# Mutations in a nanobody designed against endoribonuclease YbeY

The target was endoribonuclease YbeY from Chloroflexota: MNDIFISIDPEFNTSIKKKNLRNCIVSSINHGALDDYDESISLSITSNKKLEELNYNFLGKKEPTDVLAFPFNNNWKEGKVTDINTANNENLKYLGDIFISFPKIIEQAKTHKTGIELELNIILAHGVLHLLGYDHKNKIMKQKMIIKTVDIIKHLKLDHIKAKLSLEGRNG

The starting binder was a 116-residue nanobody: EVQLVESGGGLVQAGGSLRLFCAASGFTPEFYYMAWLRQAPGKRREWVALITPIGGTLYADSVKDRFTISRDNAKNTVSLQMNSLKPEDTAIYFCARQDRGVFSLWGQGTQVTVSS

A model of the two together, with the target as the first chain:
């Protein structure tokens, strides 16, 4: 059995149910993992300030962001496990950490007209897919992530049609 | 400067207990995966315990239920409580911080020797 560690900063604790976050993580793993999955994962719902600190300390960027996904190692590529460079992490079954700024989710929910619940699930699903080695560096990879995200949202019985339209409209 | 300094190692009888300490300077351990690893003579280095940024803890099967990793954010220390020690726990124990998918910042190590 894999562990799902969830921390929600006290100022947001009454706005978010851990059970719903856990369900999103499980659905994202089930849709994203193409190999057997038995790893632990952590999620922190926190502030813009915390994500800015993490972004600076880890990536050298001094800007707030909505989500940061820190893989524990590089074992996963596009939902499949690789053998590369696990010598000092042998037998450790840990996928990584996801940090989400709840204030940024509120802002993005307004911008994208998705509502807070749908936006949070979209962003959390993206975080999990990133830990499973999915990326959106090109249009093909981006479309694959959109498809998987929409499938996850549909499985959670949320508005997957709105999610699809919104995600396709966020093209960079 | 960024560094990790281990302490608390020594000689202990089998069945005994020992507590290791890792003092961090130049960074905040709370924001990192912090681990204890060990290397016995003639063996490869292996992880022992991990504490995550949100306080989750994971253990190697060989030490589960005997060892406890903890973090004191006020003192910038990571500790390893080792109970029910066995001769096979004899090793140099290292505190480490993970960077970019690997443990890349290490302390000097502290020797733990468990006698029969």

The target site spanned strands bearing Phe5, Ser42, Phe70, Asp97 and Phe99, loops bearing Phe72, Asn88 and Tyr94, and a helical stretch from Lys50 to Asn57. Numbering is sequential along each chain and follows no antibody scheme. All structures and binding changes were computed from predicted interfaces, not measured. Each variant was made from and compared with the best design so far, called the working design. The starting nanobody had no reliably modelled binding position.

## P53I+G101N

With P53I+G101N, predicted association with the target improved greatly, and the variant became the working design. In CDR2, Ile53 packed against target Phe70 and Phe99 and hydrogen-bonded through its backbone to target Asp97. In CDR3, Asn101 lay along target Phe72, Asn73 and Asn74, with a backbone bond to Asn85. Isoleucine suits an aromatic patch, but this comparison could not divide the credit.

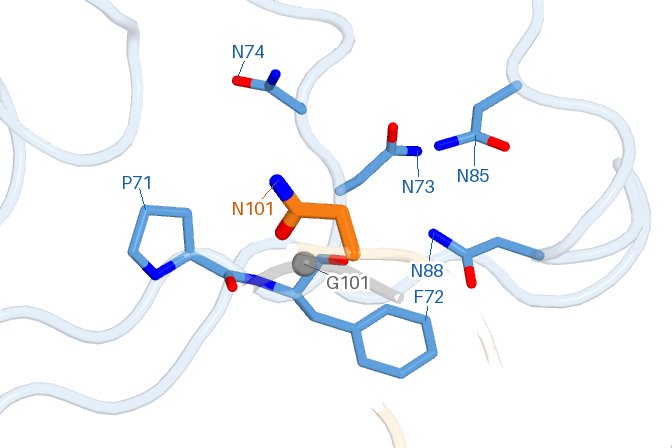
G101N beside target Phe72, Asn73, Asn74 and Asn85, with the old side chain gray, the new one orange and target residues blue. The close-ups each come from a single predicted structure, whose polar contacts are dashed; the text follows the consensus of the predictions, so the two can differ.

## Y33F

With Y33F included, the binder was predicted to track the working design closely, and the mutation was not kept. Tyr33 in CDR1 had hydrogen-bonded to target Asp97 and the backbones of Phe70 and Asp97. Phenylalanine lost those bonds but still packed against target Phe70, Phe72, Tyr94 and Asp97, suggesting that the ring mattered more than its hydroxyl.

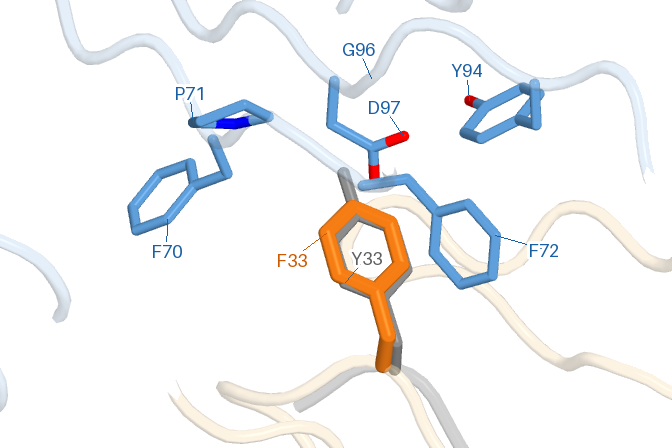
Y33F with target Phe70, Phe72, Tyr94 and Asp97.

## I53F+N101D

The model suggested that I53F+N101D severely hindered recognition of the target. Binder Phe53 retained packing on target Phe70 and Phe99 and reached Phe58, but lost the backbone bond to Asp97, while binder Thr52 also lost its bond to that aspartate. Binder Asp101 touched only target Asn73. The bulkier ring may have displaced CDR2, although the new charge could also have contributed.

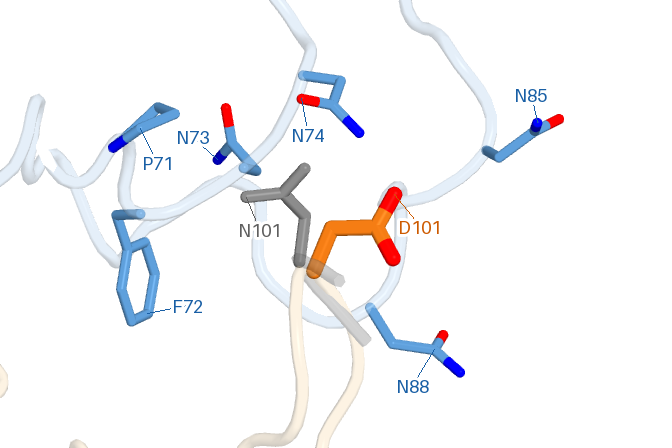
N101D with target Phe72, Asn73, Asn74 and Asn85.

## I54V

As for I54V, the binder ended up with better predicted binding, and the mutation was carried forward. Like isoleucine, Val54 in CDR2 packed against target Ser42, Leu43, Ser44, Asp97 and Phe99 and made a backbone bond to Asp97. The unchanged contacts did not explain the gain; perhaps the smaller branched side chain sat more easily against the strands.

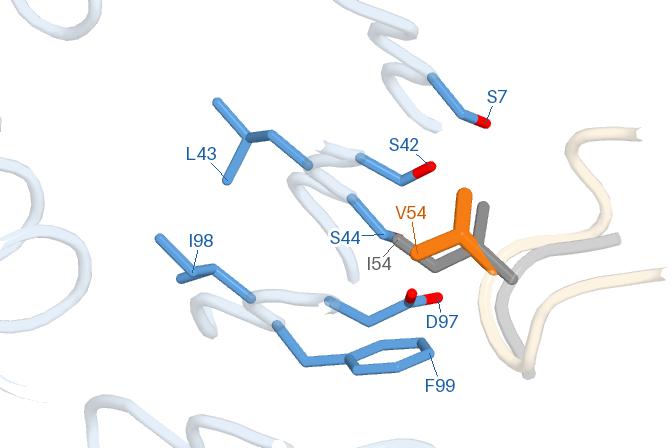
I54V with target Ser42, Leu43, Ser44, Asp97 and Phe99.

## N101G

N101G within CDR3 had an essentially neutral influence on predicted binding and was not adopted. In the working design, Asn101 hydrogen-bonded to the target backbone at Pro71 and Phe72, and through its own backbone to target Asn88. Glycine merely grazed target Phe72 and Asn73. Since restoring the original residue made little difference, P53I had probably supplied most of the first gain.

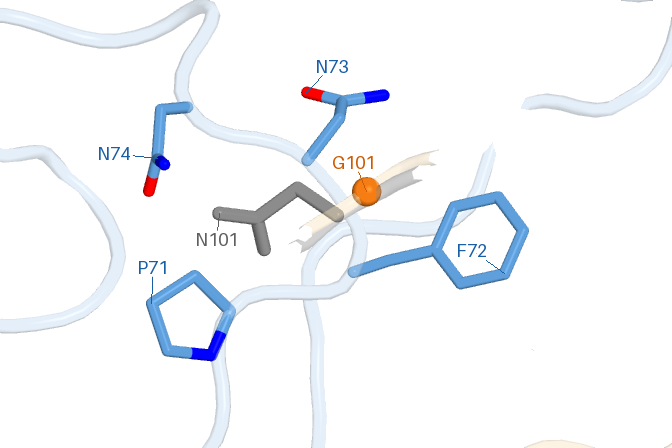
N101G with target Pro71, Phe72 and Asn73.

## F31P+V102L

With F31P+V102L, predicted association deteriorated sharply. Phe31 in CDR1 had rested on target Glu53, Leu54 and Asn57, whereas Val102 in CDR3 had only brushed target Asn88. The variant could not be placed reliably on the target. Proline removed an aromatic ring and constrained the backbone, making it a plausible cause, but its effect was not isolated.

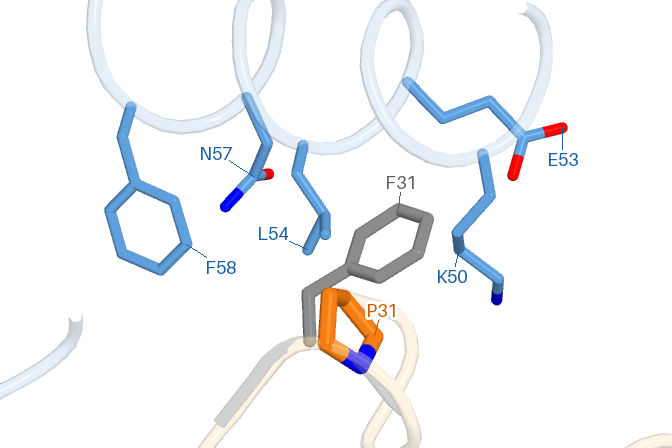
F31P laid onto the earlier design's pose, beside target Glu53, Leu54 and Asn57.

## T52L

Carrying T52L, the binder was expected to fall far short of the working design. Thr52 in CDR2 had packed against target Tyr94 and hydrogen-bonded to Asp97; leucine kept only the packing. Nearby, binder Leu50 lost contact with target Tyr94, and binder Val54 with target Leu43. A larger side chain without a hydroxyl probably left the carboxylate less well partnered and disturbed the loop.

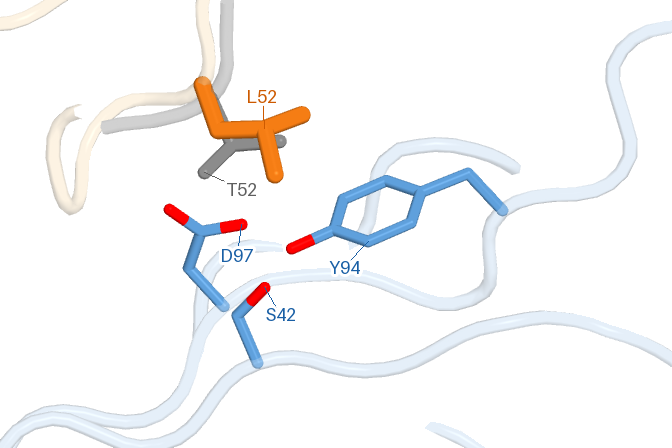
T52L with target Tyr94 and Asp97.

## F103L

The model indicated that F103L greatly impaired recognition. Phe103 in CDR3 had packed against target Phe72 and Asn88, with a backbone bond to the latter, but leucine made no persistent target contact. Binder Tyr32, Tyr33 and Leu50 also lost packing. Hydrophobicity alone seemed insufficient here, perhaps because the ring's reach and flat face steadied the wider interface.

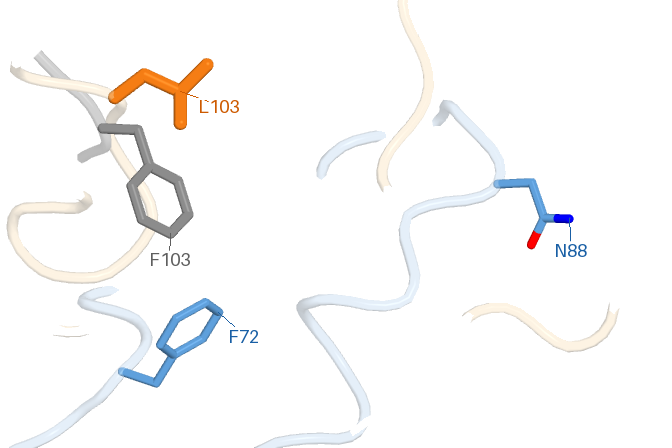
F103L with target Phe72 and Asn88.

## I53D

As for I53D, predicted binding ended up far worse. Binder Ile53 had lain against target Phe70 and Phe99, and with aspartate no dependable complex emerged. A carboxylate would be costly to bury against those rings and could repel the nearby target Asp97.

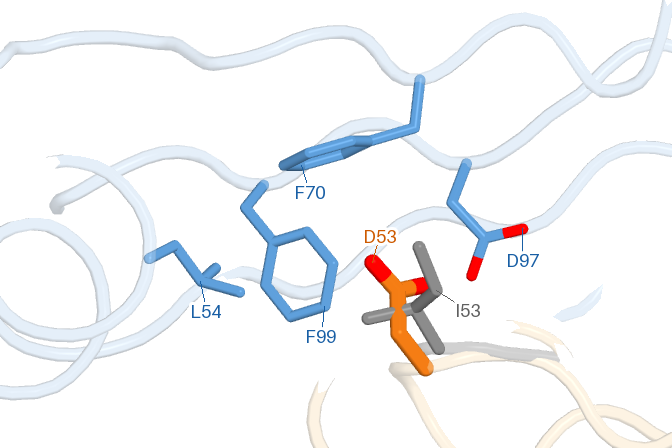
I53D laid onto the earlier design's pose, beside target Phe70, Asp97 and Phe99.

## V54M

V54M within CDR2 disfavored predicted binding. Methionine reached target Phe5 and Ser7 but gave up valine's packing on Asp97 and Phe99, although the backbone bond to Asp97 survived. Binder Thr52 and Asn101 lost hydrogen bonds to the target. Together with the preference for valine over isoleucine, this suggested that a compact side chain fitted best.

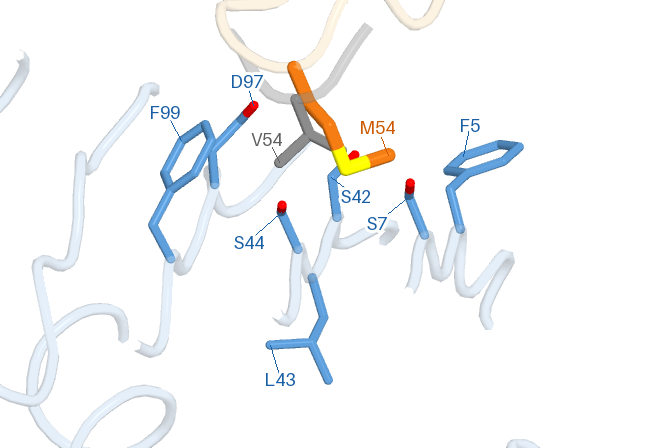
V54M with target Phe5, Ser7, Asp97 and Phe99.

## L58A+N101P

With L58A+N101P, modelled association weakened greatly. Leu58 in CDR2 had packed against target Leu92 and Tyr94, whereas alanine scarcely reached Leu92. Binder Pro101 retained packing on target Asn73 but none of asparagine's hydrogen bonds. As glycine had also lacked those bonds without penalty, lost hydrophobic packing at binder position 58 or proline's rigidity seemed likelier causes.

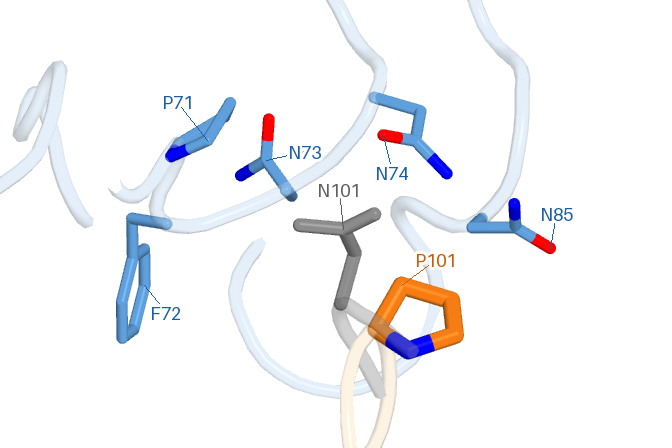
N101P with target Pro71, Phe72 and Asn73.

## N101H

With N101H present, the binder was expected to match the working design, which stayed unchanged. Histidine preserved asparagine's bonds to the target backbone at Pro71 and Phe72, added packing on Pro71 and Asn74, and lost the bond to Asn88. As with glycine, altered contacts along this target loop appeared to matter little.

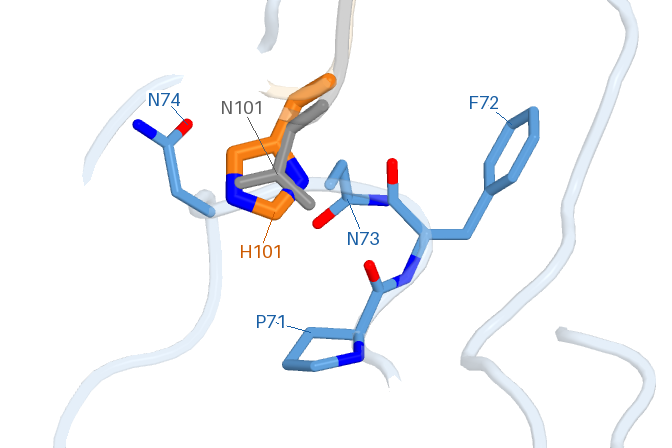
N101H with target Pro71, Phe72, Asn73 and Asn74.

## F31Y+L58V

The model suggested that F31Y+L58V strongly hindered recognition. Binder Tyr31 exchanged packing on target Glu53 for a hydrogen bond and stayed against Leu54 and Asn57. Binder Val58, like leucine, contacted target Leu92 and Tyr94. Binder Tyr33 lost its packing on target Phe70, hinting at a shift, but the contacts neither explained so large a decline nor assigned it to either mutation.

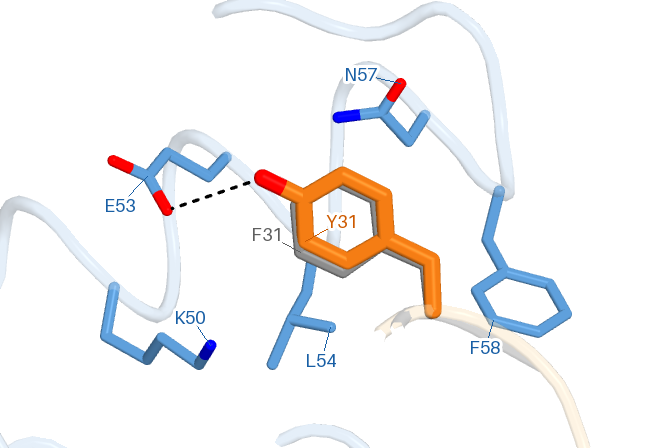
F31Y with target Glu53, Leu54 and Asn57.

## L58F+N101D

As for L58F+N101D, the binder ended up with worse predicted binding. Binder Phe58 kept target Tyr94 but left Leu92 for Asp3 and Ser40. Binder Asp101 hydrogen-bonded to target Asn74 in place of the Pro71 and Phe72 backbone. Binder Glu30 also came close to target Glu53, a potentially repulsive pairing. Either mutation might have caused this rearrangement.

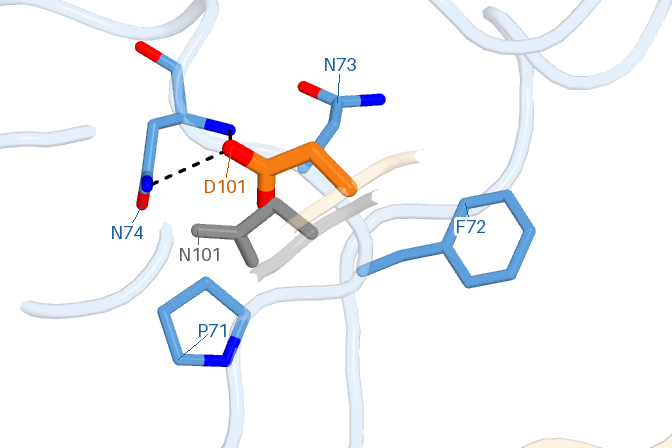
N101D with target Pro71, Phe72, Asn73 and Asn74.

## F31V

F31V within CDR1 strongly disfavored predicted binding. Valine still touched target Leu54 and Asn57 but no longer reached Glu53. Binder Tyr32 and Tyr33 also lost their packing on target Phe58 and Phe70, respectively. The broad phenyl ring may therefore have helped seat CDR1 against the helix in a way that valine could not.

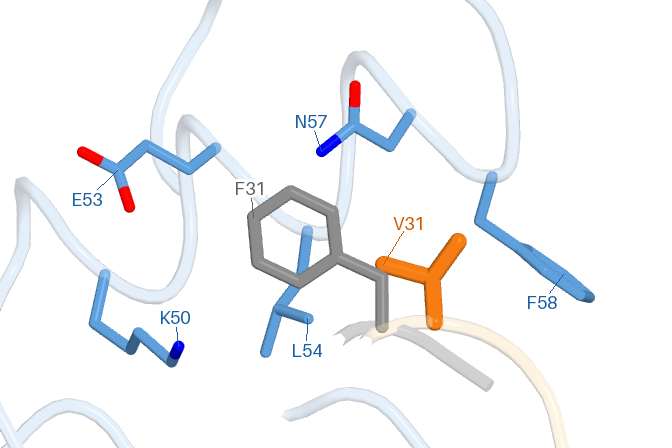
F31V with target Glu53, Leu54, Asn57 and Phe58.

## Y33K

With Y33K, predicted association deteriorated severely, and no credible binding position remained. Binder Tyr33 had nestled among target Phe70, Phe72 and Tyr94. Lysine could in principle pair with target Asp97, but its flexible, charged side chain was probably a poor substitute for the ring that phenylalanine had preserved.

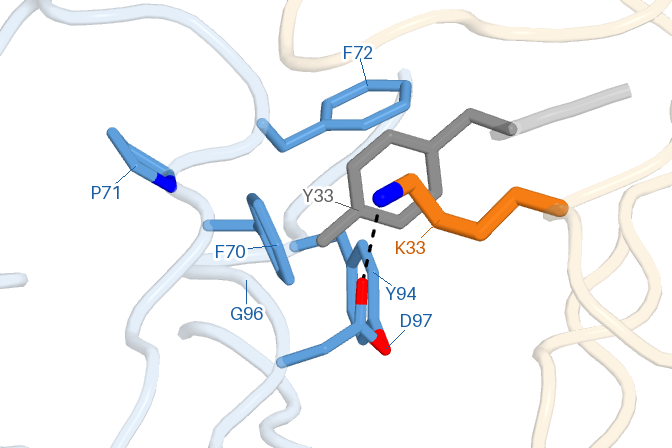
Y33K laid beside target Phe70, Phe72, Tyr94 and Asp97.

## G56S

Carrying G56S, the binder was predicted to outbind the working design, and the mutation was retained. Gly56 in CDR2 had made only glancing contact with target Phe5. Serine packed against that ring and hydrogen-bonded to target Ser42. Its small polar side chain apparently filled unused space while supplying a partner for the target hydroxyl.

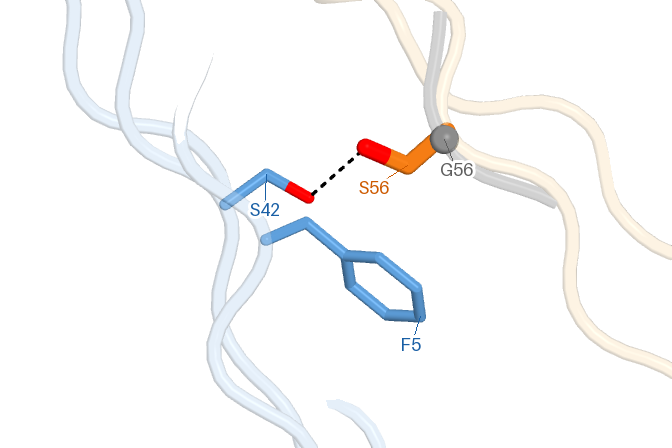
G56S with target Phe5 and Ser42.

## Y33R+V54I

The model suggested that Y33R+V54I greatly hindered recognition. Binder Arg33 formed a salt bridge with target Asp97 and bonded to the backbone of Phe70 and Pro71, but lost tyrosine's packing on Phe70 and Asp97. Binder Ile54 lost valine's packing and backbone bond at target Asp97, and binder Thr52 lost its bond there too. Arginine may have disrupted these neighbors, although V54I also reversed an earlier gain.

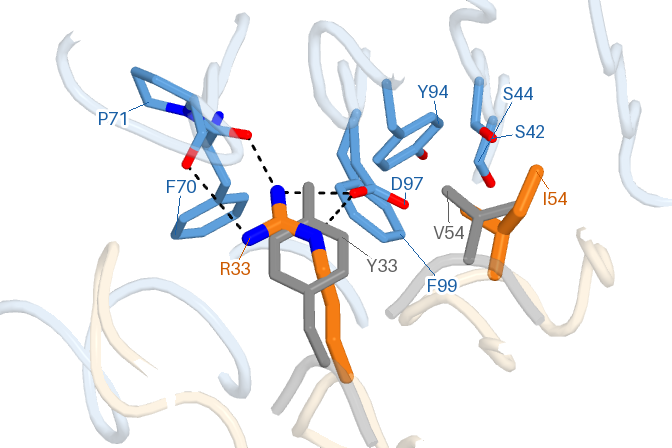
Y33R+V54I with target Ser42, Phe70, Pro71, Asp97 and Phe99.

## The final design

The best design carried P53I+I54V+G56S+G101N. Its interface was confidently modelled, and its predicted binding far exceeded that of the starting nanobody.

Its sequence was: EVQLVESGGGLVQAGGSLRLFCAASGFTPEFYYMAWLRQAPGKRREWVALITIVGSTLYADSVKDRFTISRDNAKNTVSLQMNSLKPEDTAIYFCARQDRNVFSLWGQGTQVTVSS

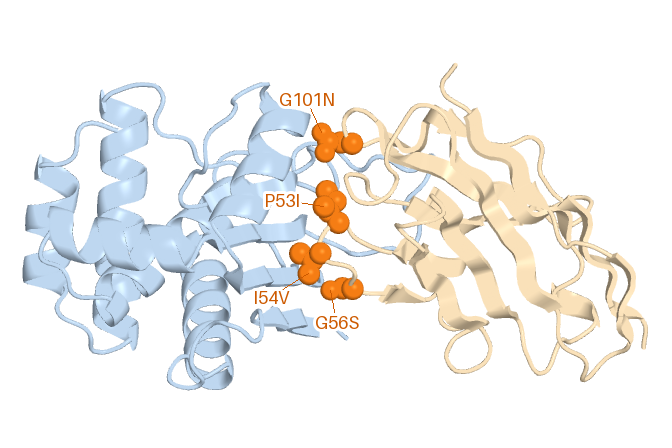
The final complex, with the target pale blue, the binder pale orange and side chains differing from the start as orange spheres.

## What the target wants from a binder

The predictions favored close packing on the target's aromatic residues, organized around hydrogen bonds to its Asp97. In CDR2, this meant a small hydroxyl-bearing residue at binder position 52 for target Asp97, isoleucine at 53 against target Phe70 and Phe99, and compact valine at 54 against the strands. Serine was preferred over glycine at binder position 56, beside target Phe5 and Ser42. Leucine remained the best-supported choice at binder position 58, near target Tyr94, although alternatives were tried only alongside other mutations.

Aromatic rings were favored elsewhere on the binder: phenylalanine at 31 against the target helix, tyrosine or phenylalanine at 33 among the target's rings, and phenylalanine at 103 against target Phe72. Binder position 101 tolerated asparagine, glycine and histidine, whereas aspartate and proline appeared there only in poorer double mutants.

The predictions argued against charge at binder positions 33 and 53, leucine at 52, a long side chain at 54, and smaller aliphatic replacements for the rings at 31 and 103. An added hydrogen bond or salt bridge was no assurance of better predicted binding when the surrounding packing was disturbed.